Sequence changes in a minibinder against a DUF3081 domain-containing protein

The target is a DUF3081 domain-containing protein from Colwelliaceae, a member of a family whose function is unknown. The binder is a 93-residue minibinder.

Target sequence: MQNSFDLKTCLMAYNKIIDYGEKDGEVYRLNGFSAWSDFDGYHCFIQYRTVLLTLMFHGKYALDYELKDDLTQFEKHLVKFVSH

Starting binder sequence: QDYPYKIYWLVLFDKNDNLAYEVYFAIDKKTGIVSFEVAIFDGGIKVIKGEIYAKNPKNPTDDEVYELLREALAKVGVTNVEEYEIILTKLRQ

Co-folded model of the target and the binder:
């Protein structure tokens, strides 16, 4: 698949981190991932190392990363994380 | 500090894993008023808003949230909810 950031995979990852992660304030952490939502619940955040994925309503998302290789690794780790 | 709403995000995928609908619920814990937003994906995005009622707004079960989903989707003309895979995400609780 050329496009690695389908919404279903991202939601499964988010829910897994919230369901099984360790809560530290408003942030949940599991297997190097961090997840949280904003104050009003309009955005969901998933972070791995320096890569931040923001899930927004209406099928939208944003990615914040330094290097393309960091993004590629984020995707690989995310897919493996959801598969197990 | 207790946030006054329970926030749910339900995302529905068809048999090919295409995004079909998104439903956002804001359940007022005191009144049971559920403000909903349905986004319909069929080549573009159409958004329909409305209100329905939750009987157990402080502590709804997942089944009660799925019933709210059926109610909201029925108001926008969608009655075949069982054909979709549903991912329920609990945002603000």
């Amino acid at each position: 698949m050329q496009n690695s950031f389908d919404l279903k995979t991202c939601l499964m990852a988010y829910n897994k981190i919230i369901d099984y992660g360790e809560k530290d304030g408003e942030v949940y952490r599991l297997n190097g991932f961090s997840a949280w939502s904003d104050f009003d619940g309009y955005h969901c955040f998933i972070q791995y190392r320096t890569v931040l994925l923001t899930l927004m309503f209406h099928g939208k998302y944003a990615l914040d990363y330094e290097l393309k290789d960091d993004l590629t690794q984020f995707e690989k780790h995310l897919v493996k994380f959801v598969s197990h | 500090q207790d946030y006054p709403y329970k926030i749910y995000w339900l995302v529905l995928f068809d048999k090919n894993d295409n995004l079909a609908y998104e439903v956002y619920f804001a359940i007022d814990k005191k009144t049971g008023i559920v403000s909903f937003e349905v986004a319909i994906f069929d080549g573009g995005i159409k958004v329909i808003k409305g209100e329905i009622y939750a009987k157990n707004p402080k502590n709804p079960t997942d089944d009660e949230v799925y019933e709210l989903l059926r109610e909201a989707l029925a108001k926008v003309g969608v009655t075949n909810v069982e054909e979709y895979e549903i991912i329920l995400t609990k945002l603000r609780q």

The target site combines helices, strands and loops. Leu7, Leu11, Met12, Cys44, Leu55, Met56 and Phe57 give it a greasy character, while Lys8 adds a positive charge and Glu26, Asp38 and Asp40 add negative ones. In the starting model, binder Trp9 packs against target Leu11, Cys44, Leu55 and Phe57, and binder Asp17 and Glu85 form salt bridges with target Lys8. Each candidate below is compared with the running best, which a candidate replaces only if it is predicted to bind better. Structures and outcomes alike are computed; no binding has been measured.

1. If the mutation N80D were made, binding of this binder to the target would probably be untouched. Asn80 lies in a binder loop and has no steady contact with the target, and neither does Asp80. The added negative charge probably sits too far from the site to matter. The starting design remains the running best.

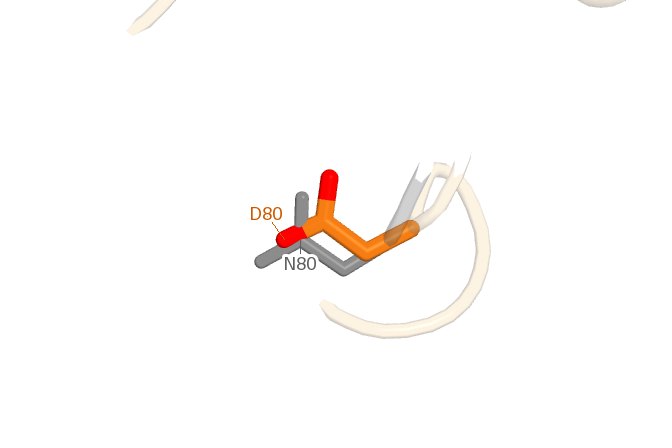
Close-up of N80D, with the old side chain in gray and the new one in orange; target residues are shown in blue in these views, but none is close enough to be drawn here. Each close-up shows one of several predicted models, with close polar atoms joined by dashes; the text follows the consensus of the predictions, so the two can differ.

2. Under E85D, the interface is predicted to become neither stronger nor weaker. Glu85, on the binder's fifth strand, forms a salt bridge with target Lys8, and the shorter Asp85 keeps it. Retaining the negative charge is the likely reason for the unchanged result. The mutation is not carried forward.

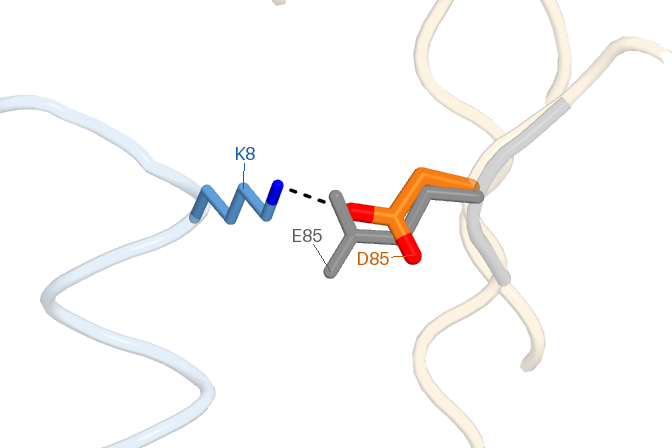
Close-up of E85D beside target Lys8.

3. Carrying L19K, the modelled complex appears less stable than the running best. Leu19, in a binder loop, packs against target Leu7; Lys19 makes only slight contact with Leu7, His58 and Gly59. Binder Glu22 also loses its hydrogen bond to the backbone of Gly59, and binder Phe41 its packing on His58. A charged side chain is probably a poor partner for greasy Leu7. Leu19 stays.

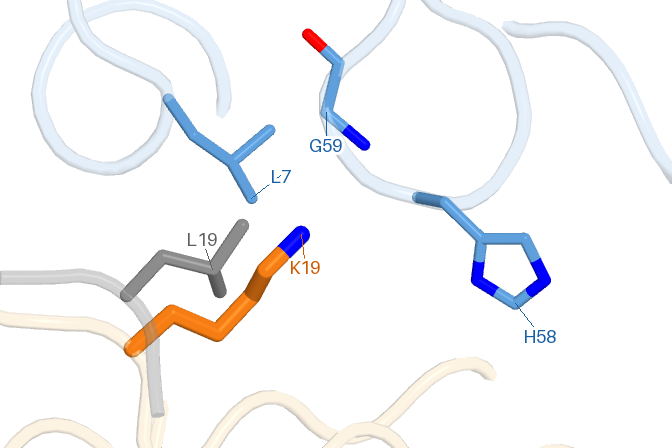
Close-up of L19K with target Leu7, His58 and Gly59.

4. After I7R, the binder is predicted to bind tighter. Ile7, on the first strand, has only marginal contact with target Asp40 and Gly41. Arg7 packs on Asp40 and hydrogen-bonds to its backbone. Elsewhere, binder Arg92 gains a salt bridge with target Glu26 and a backbone hydrogen bond to Ser37, while Tyr24 and Leu91 each lose a packing contact. A positive side chain probably suits this acidic loop better than a greasy one. I7R enters the running best.

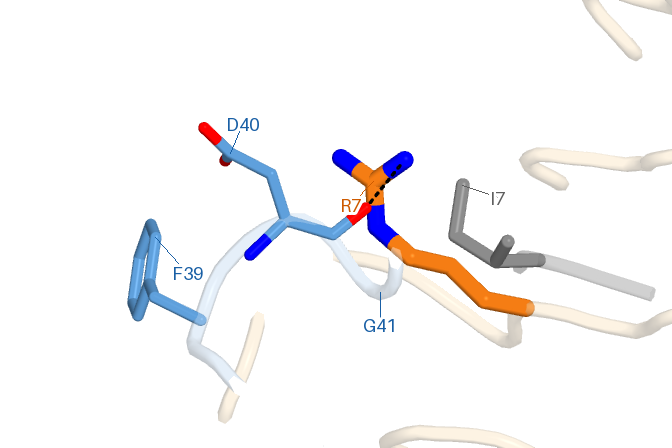
Close-up of I7R with target Phe39, Asp40 and Gly41.

5. A change is made to the binder: E22Q. The predicted outcome for binding is an improvement. Glu22, on the second strand, hydrogen-bonds to the backbone of target His58 and Gly59; Gln22 keeps the bond to Gly59 and packs on Phe57. Binder Trp9 loses Leu7 but gains Tyr42 and a hydrogen bond to the backbone of Gly41, and Arg7 gains one to the backbone of Phe39. Removing a negative charge beside aromatic Phe57 may be what helps. E22Q joins I7R in the running best.

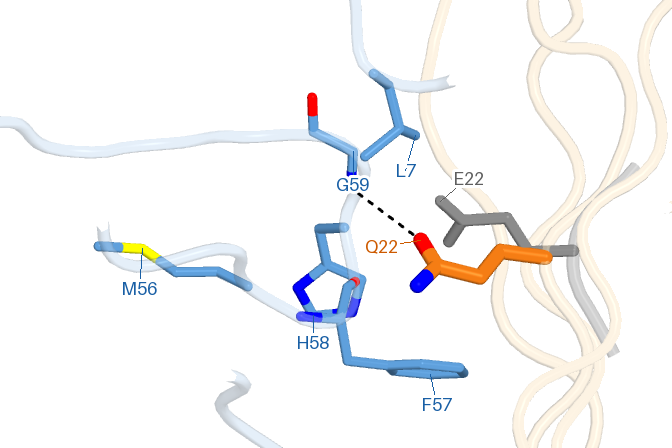
Close-up of E22Q with target Leu7, Met56, Phe57, His58 and Gly59.

6. If A39Y and E85T were made together, binding would probably be badly compromised. Ala39, on the third strand, packs on target Phe57, and Tyr39 adds His58. At the other position, Glu85 packs on and salt-bridges Lys8, whereas Thr85 hardly reaches it. Arg7 and Trp9 also lose their hydrogen bonds to the backbone of Phe39 and Gly41. Loss of the charge pairing with Lys8 may contribute, but the pair does not show which mutation does the harm. Neither is kept.

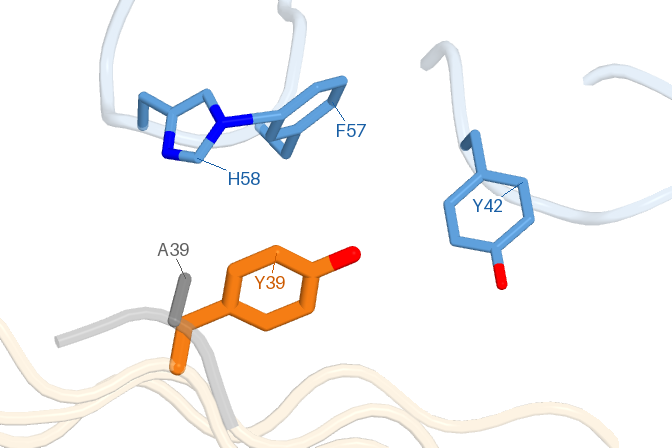
Close-up of A39Y with target Tyr42, Phe57 and His58.

7. Under A39V, the interface is predicted to become neither stronger nor weaker. Ala39 packs on target Phe57; Val39 does the same and also touches His58. The side chain is only a little larger and still greasy, which probably explains why so little changes. Ala39 stays.

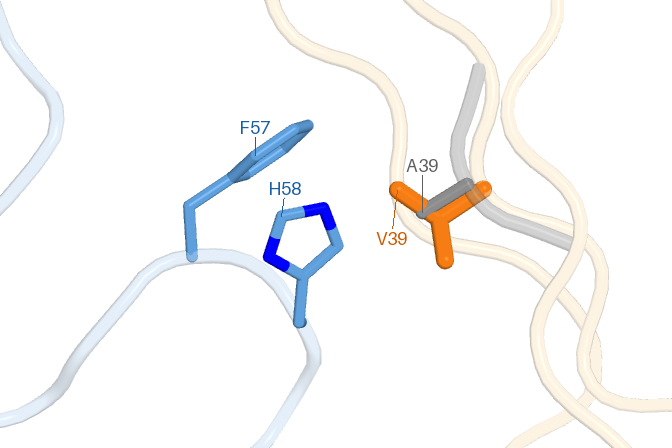
Close-up of A39V with target Phe57 and His58.

8. Carrying T89H, the modelled complex appears less stable than the running best. Thr89, on the fifth strand, packs on target Tyr14 and hydrogen-bonds to Asn15. His89 keeps both contacts and adds packing on Leu11 and Cys44, while neighboring binder Lys90 gains a backbone hydrogen bond to Tyr14. The contacts therefore do not explain the decline; the bulk of the ring may carry a cost they do not show. Thr89 stays.

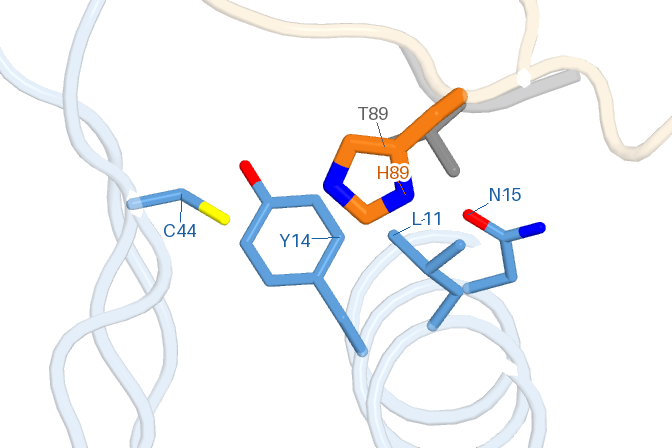
Close-up of T89H with target Leu11, Tyr14, Asn15 and Cys44.

9. After Q22V, the binder is expected to bind as before. Gln22 packs on target Phe57 and hydrogen-bonds to the backbone of Gly59; Val22 keeps only the packing, and binder Glu37 loses its own contact with Phe57. The greasy valine probably suits Phe57 well enough to offset the lost hydrogen bond. Gln22 stays.

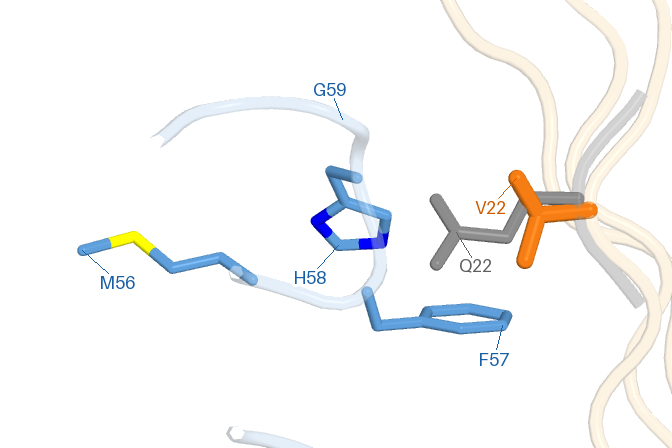
Close-up of Q22V with target Met56, Phe57, His58 and Gly59.

10. Two changes are made to the binder: V11T and Y24R. The predicted outcome for binding is an improvement. On the first strand, Thr11 packs on target Leu11 just as Val11 does. On the second, Tyr24 packs on Gly41, Tyr42 and Phe57 and hydrogen-bonds to the backbone of Asp40; Arg24 keeps that bond, adds others to Tyr42 and the backbone of Gly41, and still packs on Tyr42 and Phe57. Arginine's charge may favor the region around Asp40, although the pair does not isolate its effect. Both mutations enter the running best.

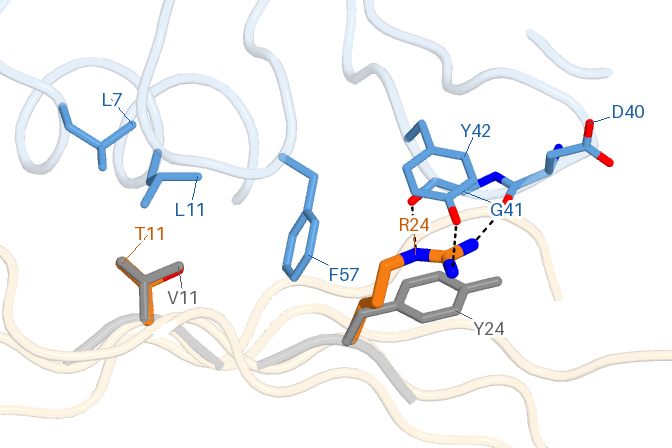
Close-up of V11T and Y24R with target Leu7, Leu11, Asp40, Gly41, Tyr42 and Phe57.

11. If K46E and I86V were made, binding would probably be untouched. Lys46 lies on the fourth strand and Ile86 on the fifth, and neither has a steady contact with the target before or after the change. Their distance from the site probably accounts for the result, even though K46E reverses a charge. Neither is kept.

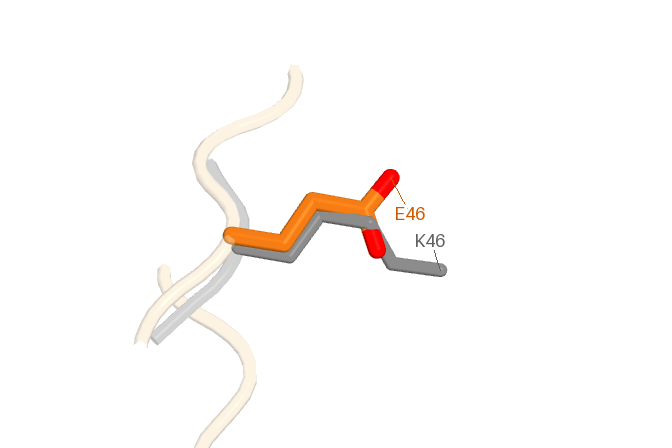
Close-up of K46E, with no target residue close enough to be drawn.

12. Under W9T and D17W, the interface is predicted to become far weaker. Trp9 packs on target Leu11, Tyr42, His43, Cys44, Leu55, Met56 and Phe57 and hydrogen-bonds to the backbone of Gly41; Thr9 has no steady contact. In the loop, Trp17 packs on Lys8 but cannot replace Asp17's salt bridge. Threonine is probably too small to fill tryptophan's place, though the two effects are not separated. Both original residues stay.

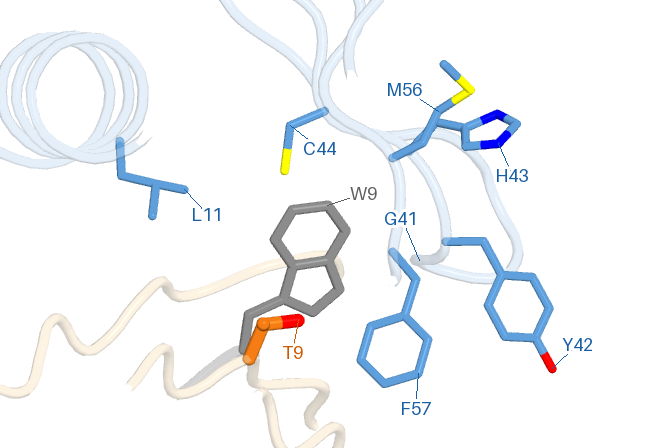
Close-up of W9T with target Leu11, Gly41, Tyr42, His43, Cys44, Met56 and Phe57.

13. Carrying W9D and R24V, the modelled complex appears far less stable than the running best. Asp9 keeps none of Trp9's extensive contacts. Val24 still packs on target Phe57 but loses Arg24's hydrogen bonds to Tyr42 and the backbone of Asp40 and Gly41. A small, charged residue is probably a poor substitute for a large aromatic one among greasy neighbors, but R24V may also contribute. Neither mutation is kept.

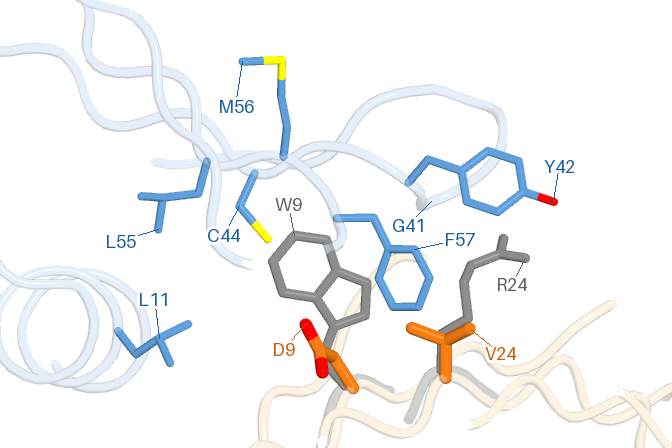
Close-up of W9D and R24V with target Leu11, Gly41, Tyr42, Cys44, Leu55, Met56 and Phe57.

14. After Q22N and R24T, the binder is expected to bind as before. Asn22 still packs on target Phe57, and its hydrogen bond moves from the backbone of His58 to that of Phe57. Thr24 keeps only the packing on Phe57, losing Arg24's hydrogen bonds, while binder Phe41 gains packing on Gly59. The contacts do not settle why those losses cost nothing; the retained packing on Phe57 may help. Gln22 and Arg24 stay.

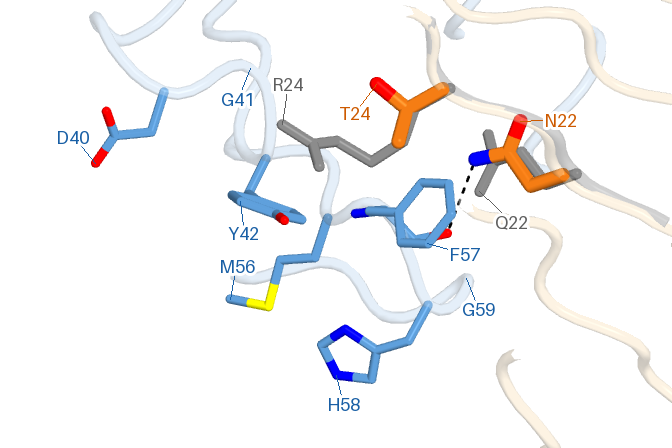
Close-up of Q22N and R24T with target Asp40, Gly41, Tyr42, Met56, Phe57, His58 and Gly59.

15. Two changes are made to the binder: L19I and I87L. The predicted outcome for binding is no change. Ile19 packs on target Leu7 as Leu19 does, and Leu87, on the fifth strand, keeps Ile87's packing on Lys8 while adding Met12. Both swaps exchange one greasy side chain for another of the same size, which probably explains the result. Neither is kept.

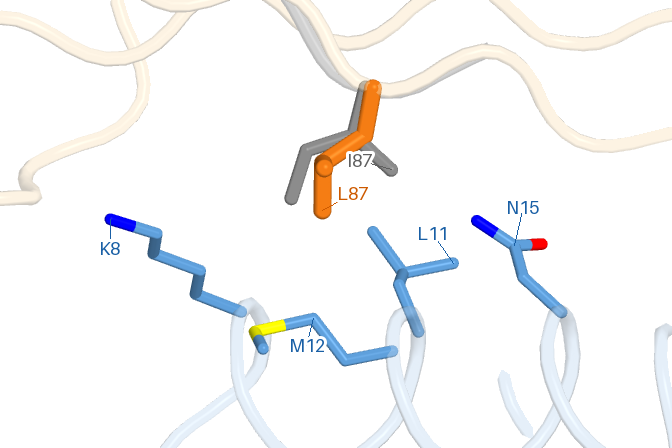
Close-up of I87L with target Lys8, Leu11, Met12 and Asn15.

16. If R92K were made, binding would probably be untouched. Arg92, near the end of the fifth strand, packs on and salt-bridges target Glu26, and its backbone hydrogen-bonds to Ser37. Lys92 keeps the salt bridge and the backbone bond, and packs on Phe39 instead of Glu26. The shared positive charge is probably what matters. Arg92 stays.

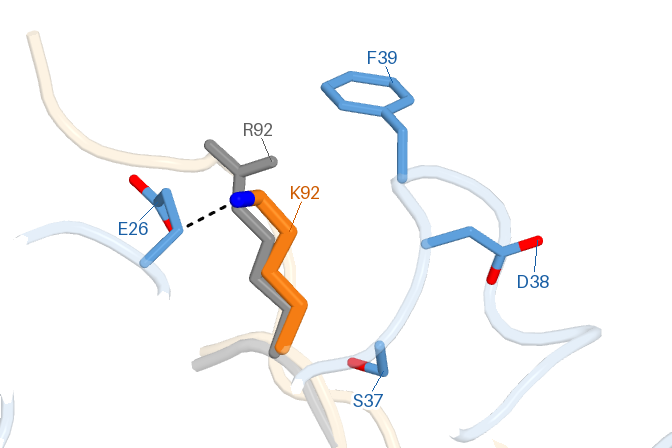
Close-up of R92K with target Glu26, Ser37, Asp38 and Phe39.

The overall best is therefore the design from candidate 10, which carries I7R, V11T, E22Q and Y24R. It is predicted to bind far better than the starting design.

Final binder sequence: QDYPYKRYWLTLFDKNDNLAYQVRFAIDKKTGIVSFEVAIFDGGIKVIKGEIYAKNPKNPTDDEVYELLREALAKVGVTNVEEYEIILTKLRQ

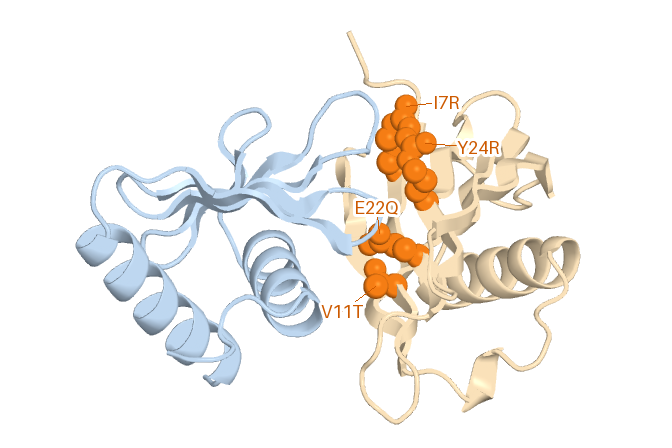
The whole final complex, with the target in pale blue, the binder in pale orange and the side chains that differ from the start as orange spheres.

What this target wants from a binder, as far as the predictions show, is a large aromatic anchor with matched charges around it. They favor tryptophan at position 9, against Leu11, Cys44, Leu55, Met56 and Phe57; both replacements there, threonine and aspartate, coincide with large predicted losses, though each came with a second mutation. Position 19 favors a greasy side chain against Leu7, leucine or isoleucine rather than lysine. Arginine is favored at position 7, beside Asp40, and a positive residue at position 92, opposite Glu26. Position 85 tolerates either acid facing Lys8, while its change to threonine is suspect but untested alone. Position 22 favors a neutral residue near Phe57 over glutamate, and the hydrogen bond there seems dispensable. Arginine at position 24 belongs to an improved pair, yet its own value remains unclear. Position 39 accepts alanine or valine, and position 89 favors threonine over histidine. The main things to avoid are losing the aromatic anchor, placing a charge against Leu7, and judging a mutation by its number of contacts alone.